Designing a minibinder against a glutaredoxin domain

Our target is a glutaredoxin domain-containing protein from the Terrabacteria group.

Target sequence: MKVFLYALSTCYHCQRTKKWLNEHQVDYDFVDVDLAEGEEKKRLVQEVKGLTGTTQFPVFKVGEQFTVGFNEELFKEMLGIT

Starting minibinder: QEYEEDYSELQNEAFEFYDDGELYKEEFFDPKDEEAYEHKIKRLKELKEKNKERAEEYKKRIELAEKVLEYIRRAKQ

This is the structural model for those sequences.
Amino acid sequence: MKVFLYALSTCYHCQRTKKWLNEHQVDYDFVDVDLAEGEEKKRLVQEVKGLTGTTQFPVFKVGEQFTVGFNEELFKEMLGIT
Amino acid sequence: QEYEEDYSELQNEAFEFYDDGELYKEEFFDPKDEEAYEHKIKRLKELKEKNKERAEEYKKRIELAEKVLEYIRRAKQ
């Protein structure tokens, strides 16, 4: 079960998500898409658009499930924690 | 008041930007959350330092966020 976060470094709710995940000791990887450059940035944008249909952040992904935005209750449900 | 009404549109614009023809959106913030704007301003200034070719884009975004932050601070007085 892979946990991944697509973020923007300027996005406060992305920061909140990172803090929330750290506080709950969730093992996750992330990328700040606004800090990526060139072909890597283009690939990340297409990945986000392919997954969500938009370029809205944060995008929180657990396995094949995803959600856009900060939603603590949904994060818990997706992670199987209380 | 007119200031609150005027700033709601600016608040929406502060959470969007274009990059290479693509519109990026951040999730909606609490419009009175100073920390959200302080975070954005700090990061935009860092981006402006790193990317001189797009400095004017970042400057416009910084100025917008600073105007909204000033409004929020005055509304709390």

All the structures and binding effects here come from computation rather than measurement.

We begin with E9R, which appears roughly neutral for predicted binding against the baseline, meaning the best design so far, here the starting one. Position 9 lies in the binder's first helix, where neither glutamate nor arginine keeps in touch with the target. We leave this charge reversal aside.

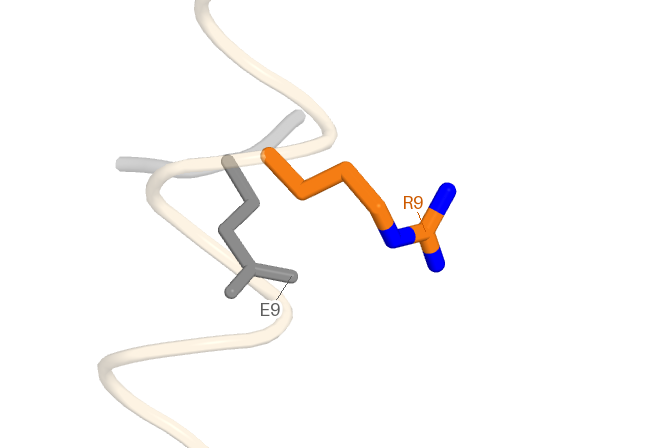
E9R has no target residue near enough to draw; close-ups show the old side chain in gray, the new in orange and target residues in blue. Each close-up shows one of several predicted models, with close polar atoms joined by dashes; the description keeps to bonds found in a majority of the models.

The modeled complex suggests that Y24L tightens binding, making it our new baseline. On the binder's second strand, Tyr24 rests against the target's Leu8, Val45 and Phe57, while leucine initially keeps only Leu8. Nearby contacts rearrange, with binder Asp19 now meeting target Asp34. A smaller nonpolar side chain may settle more easily on this greasy patch, though the contacts alone don't explain the gain.

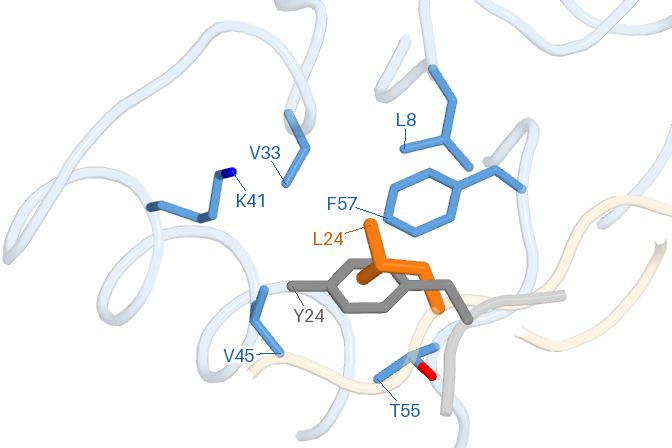
Y24L among the target's Leu8, Val45, Thr55 and Phe57.

Next comes K25L+E27A+H39Y, predicted to bind far more loosely than the baseline. Binder Tyr39 retains the histidine's packing but loses its hydrogen bonds to target Ser9 and Gln15. Meanwhile the binder shifts, and its positions 25 and 27 let go, giving up backbone pairing with the target's Thr55 and Phe57. That pairing probably holds the strand in register, but we cannot blame any single substitution.

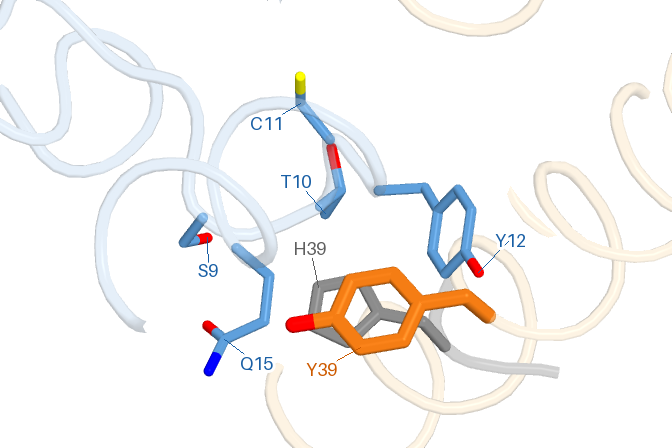
H39Y beside the target stretch from Ser9 to Tyr12, with Gln15.

It seems from the prediction that D19Y+E22D binds far less strongly than the baseline. The binder's Asp19, on the first strand, forms a salt bridge with target Lys41, and its Glu22, on the second, leans on target Lys41 and Val45. This candidate cannot be placed reliably, so the lost charge and shorter reach are only plausible causes.

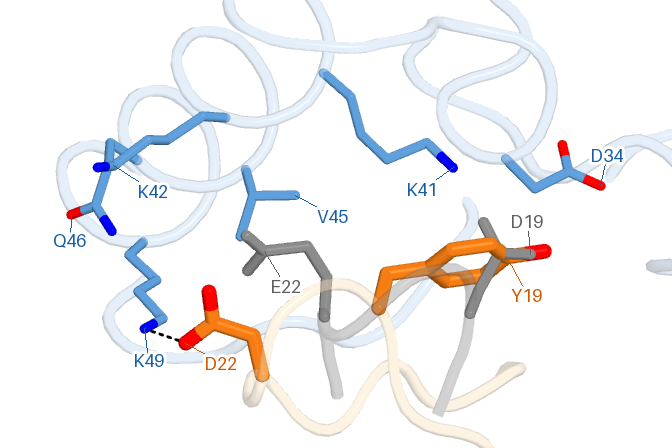
D19Y+E22D near the target's Asp34, Lys41, Val45 and Lys49.

By the calculation, F17W+L23N+A36W appears to compromise binding severely. In the baseline, binder Phe17 grazes target Leu8, binder Leu23 makes a backbone hydrogen bond to target Thr55, and Ala36, in the binder's second helix, sits against target Tyr12. No trustworthy arrangement emerges afterward. The tryptophans may crowd the interface, or asparagine may suit the strand poorly.

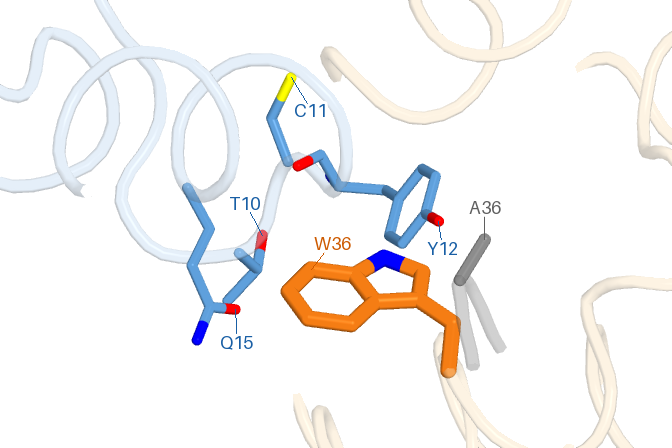
A36W with the target's Thr10, Cys11, Tyr12 and Gln15.

Modeling suggests that E27N+H39W tightens binding, and both join Y24L in the baseline. In the binder's loop, Asn27 keeps the backbone pairing with target Phe57 and trades glutamate's contacts with target His13 and Phe70 for packing and a hydrogen bond at Gln56. On the second helix, Trp39 gives up histidine's hydrogen bonds but still covers the target's Thr10, Cys11, Tyr12 and Gln15. The short amide, the broader ring or both could be responsible.

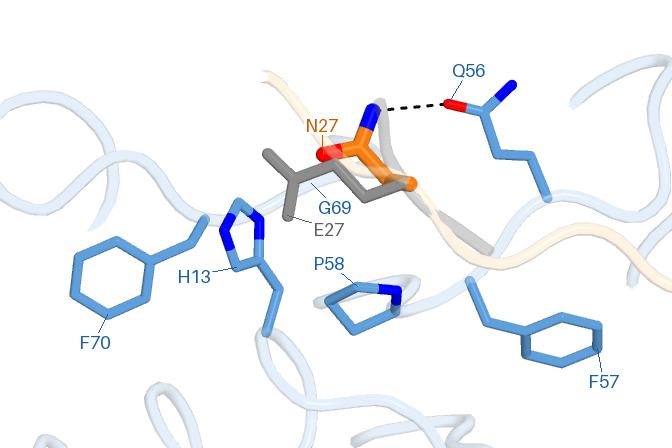
E27N among the target's His13, Gln56, Phe57, Gly69 and Phe70.

With F17Y+F29V, predicted binding is about on par with the baseline, which stays. Binder position 17 exchanges packing against target Leu8 and Asp34 for a hydrogen bond to Thr10. In the binder's loop, Val29 touches target Tyr12 as well as the His13 that phenylalanine reached. Binder Asn27 loses its hydrogen bond to target Gln56, so gains and losses may cancel.

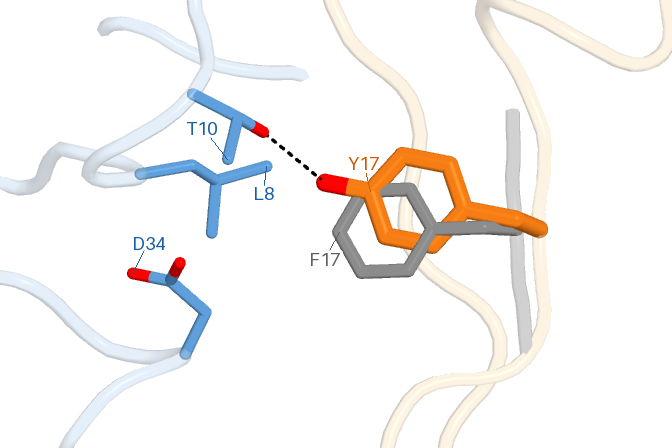
F17Y next to the target's Leu8, Thr10 and Asp34.

The D33F+W39A+R43Y candidate seems, as modeled, to bind far less strongly. The binder's loop residue Asp33 only brushes target Tyr12, but its Trp39 and Arg43 together cover the target from Ser9 to Tyr12. The new complex is too uncertain to read. Removing a broad ring and a hydrogen bond donor from the same helix plausibly undermines that grip.

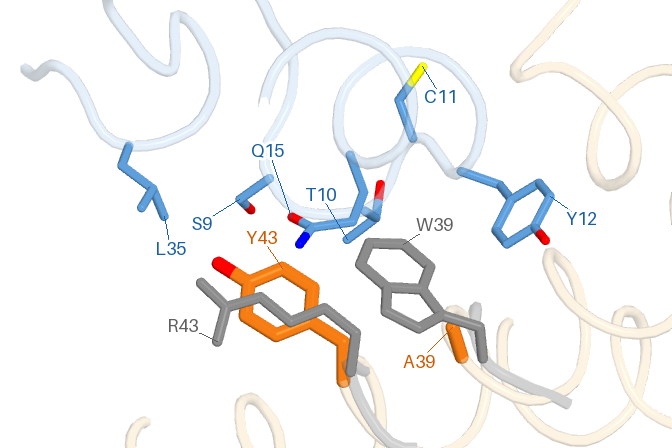
W39A+R43Y laid onto the earlier design's pose, near the target's Ser9, Thr10, Tyr12 and Gln15.

F29M appears neutral in the calculation, and we keep phenylalanine. Methionine lies against target His13 just as the ring does, and its backbone adds a hydrogen bond to that residue. The bond brings no clear benefit, perhaps because water serves about as well at this loop position.

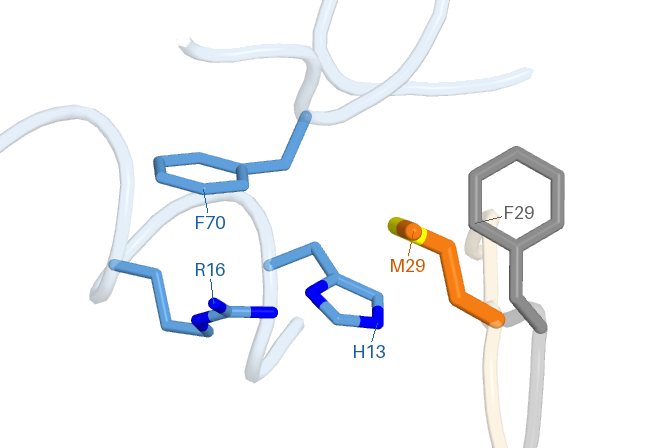
F29M beside the target's His13, Arg16 and Phe70.

The modeled complex suggests that R43E loosens binding. Binder Arg43 lies along the target's Ser9 and Thr10 and hydrogen bonds to the Ser9 backbone; glutamate keeps only the Thr10 contact. Here we can assign the loss to one position. A likely reason is that arginine can donate a hydrogen bond to a backbone carbonyl, which the shorter, negatively charged glutamate cannot.

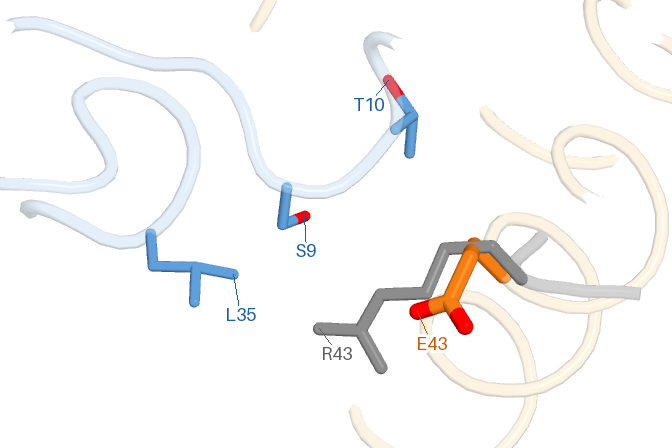
R43E facing the target's Ser9, Thr10 and Leu35.

For L23R+E26D, we expect looser binding than the baseline. Binder position 23 keeps its hydrogen bond to target Thr55, which makes sense for a bond made by the backbone. In the binder's loop, Asp26 still touches target Cys11 but loses glutamate's hydrogen bond to Thr10. Being a carbon shorter may leave it out of reach, although the arginine could also contribute.

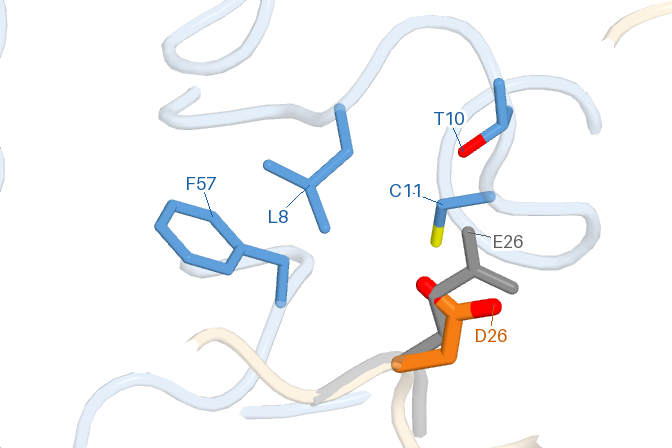
E26D with the target's Leu8, Thr10, Cys11 and Phe57.

It seems that L23F+R43S binds less strongly in the model. Again the backbone bond from binder position 23 to target Thr55 survives. Binder Ser43 touches target Thr10 but loses Ser9, just as glutamate does. Since serine is uncharged and can donate a hydrogen bond, we can infer that arginine's length matters too.

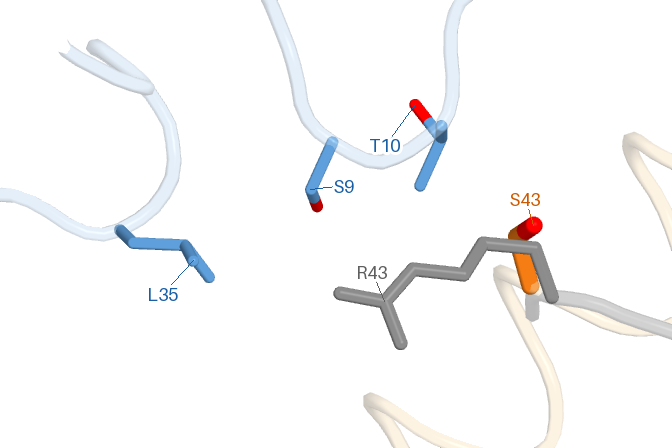
R43S near the target's Ser9, Thr10 and Leu35.

As computed, N27A+K40L appears to weaken binding greatly, leaving no dependable picture of the complex. Alanine lacks the amide that binder Asn27 offers target Gln56, while Lys40, on the binder's second helix, only skims target Thr10 beforehand. Both candidates with Ala27 fare badly, which casts suspicion on it, but each carries other substitutions.

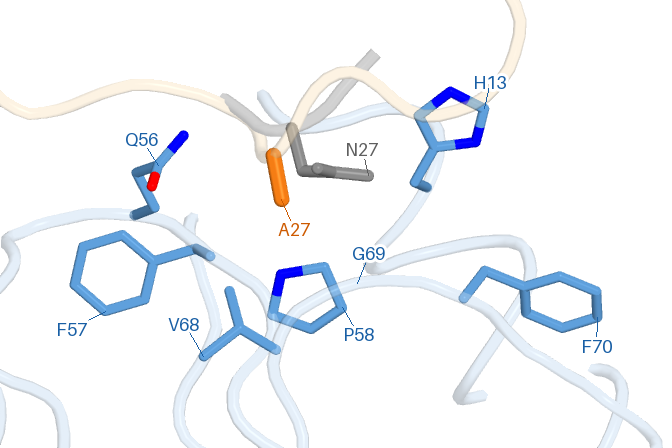
N27A among the target's Gln56, Phe57, Pro58 and Gly69.

The model suggests that K25W+A36F+R54N loosens binding sharply. Binder Trp25 preserves lysine's backbone pairing and its contact with target Gln56, and binder Phe36 still meets target Tyr12. In a binder loop, Asn54 loses arginine's hydrogen bond to the target's Asp34 backbone, and binder Glu26 also releases target Thr10. Those losses or the added bulk may matter, but the contacts hardly account for so large a drop.

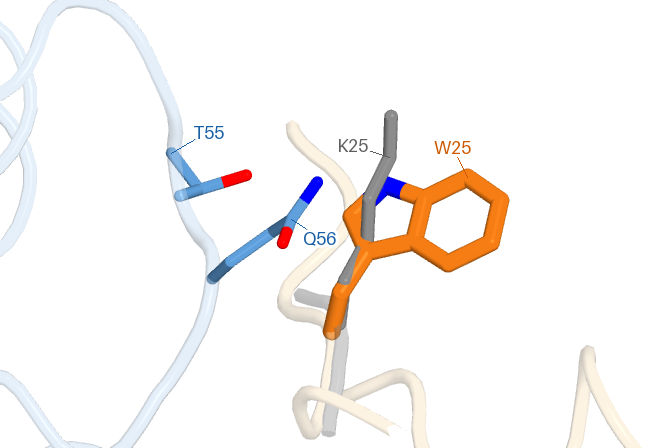
K25W alongside the target's Thr55 and Gln56.

L24F+E26M is predicted to be far looser than the baseline. At this point binder Leu24 nestles against the target's Leu8 and Phe57, and binder Glu26 hydrogen bonds to target Thr10. The candidate finds no convincing placement. Restoring a ring at 24 and removing the carboxylate at 26 could each hurt, consistent with what we have seen at those positions.

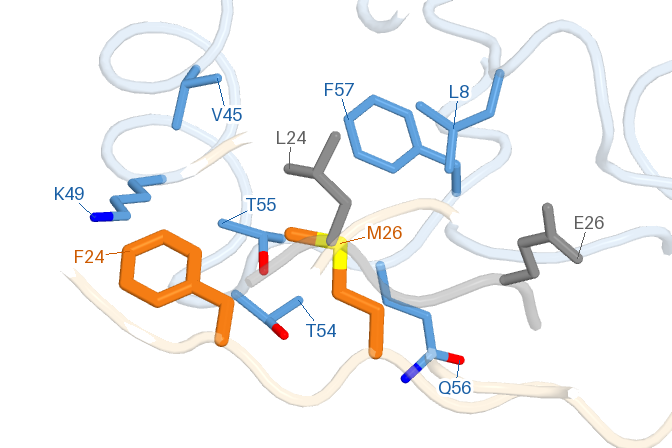
L24F+E26M laid onto the earlier design's pose, near the target's Leu8, Val45, Thr55 and Phe57.

It seems from the prediction that E2N+F29A+A36I binds more strongly, so all three enter the baseline. Position 2, in the binder's first helix, has no lasting target contact either way. Binder Ala29 replaces ring packing on target His13 with a backbone hydrogen bond. Binder Ile36 keeps alanine's contact with target Tyr12, and neighboring Glu35 regains packing there. Isoleucine may fit that ring more snugly, though its effect is not isolated.

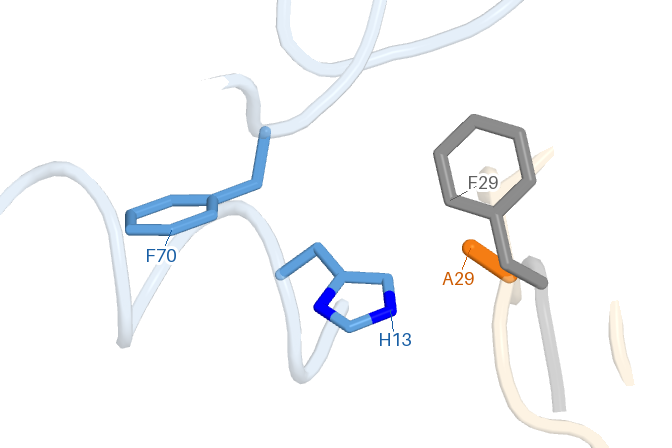
F29A beside the target's His13 and Phe70.

By the calculation, E9R+F28V appears to boost binding, and we keep both. Binder position 9 still has no stable target contact, and loop position 28 only grazes target His13 with either side chain. Elsewhere, binder Asp20 gains a salt bridge to target Lys41. E9R alone is neutral in the starting design, which hints at valine or the combination, but any effect is probably indirect.

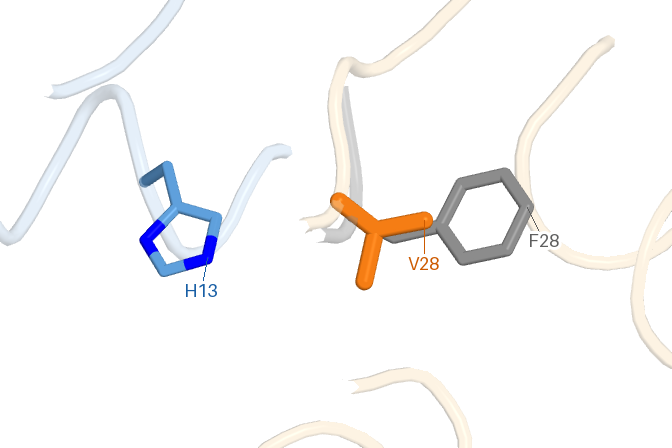
F28V with the target's His13.

That gives us the best design, E2N+E9R+Y24L+E27N+F28V+F29A+A36I+H39W. It is predicted to bind far better than the start, with a confidently modeled interface.

Final sequence: QNYEEDYSRLQNEAFEFYDDGELLKENVADPKDEEIYEWKIKRLKELKEKNKERAEEYKKRIELAEKVLEYIRRAKQ

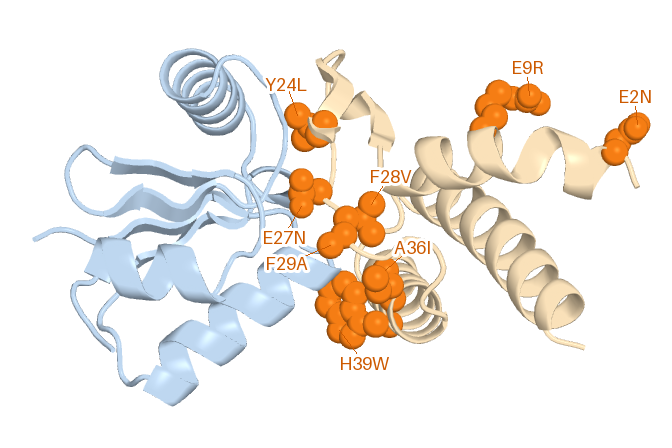
The whole final complex, with the target pale blue, the binder pale orange and side chains changed from the start as orange spheres.

So what does this target want? The predictions favor a binder strand and loop whose backbone, at positions 23, 25 and 27, hydrogen bonds to the target's Thr55 and Phe57. Along that stretch they favor leucine at 24 for the nonpolar patch around target Leu8, a glutamate at 26 long enough to reach target Thr10, and asparagine at 27 beside target Gln56.

They also favor a helix covering the target from Ser9 to Gln15, with a medium nonpolar side chain at binder position 36, a broad ring at 39 and arginine at 43. Acidic binder residues at 19, 20 and 22 complement the target's Lys41 and Lys49, while binder position 29 tolerates several side chains. Of these preferences, only Leu24 and Arg43 rest on single substitutions.

Finally, the predictions argue against replacing Arg43 and, more tentatively, against alanine at 27 or 39, aromatic rings at 24 or 36, and shortening or removing the acidic side chains that reach the target.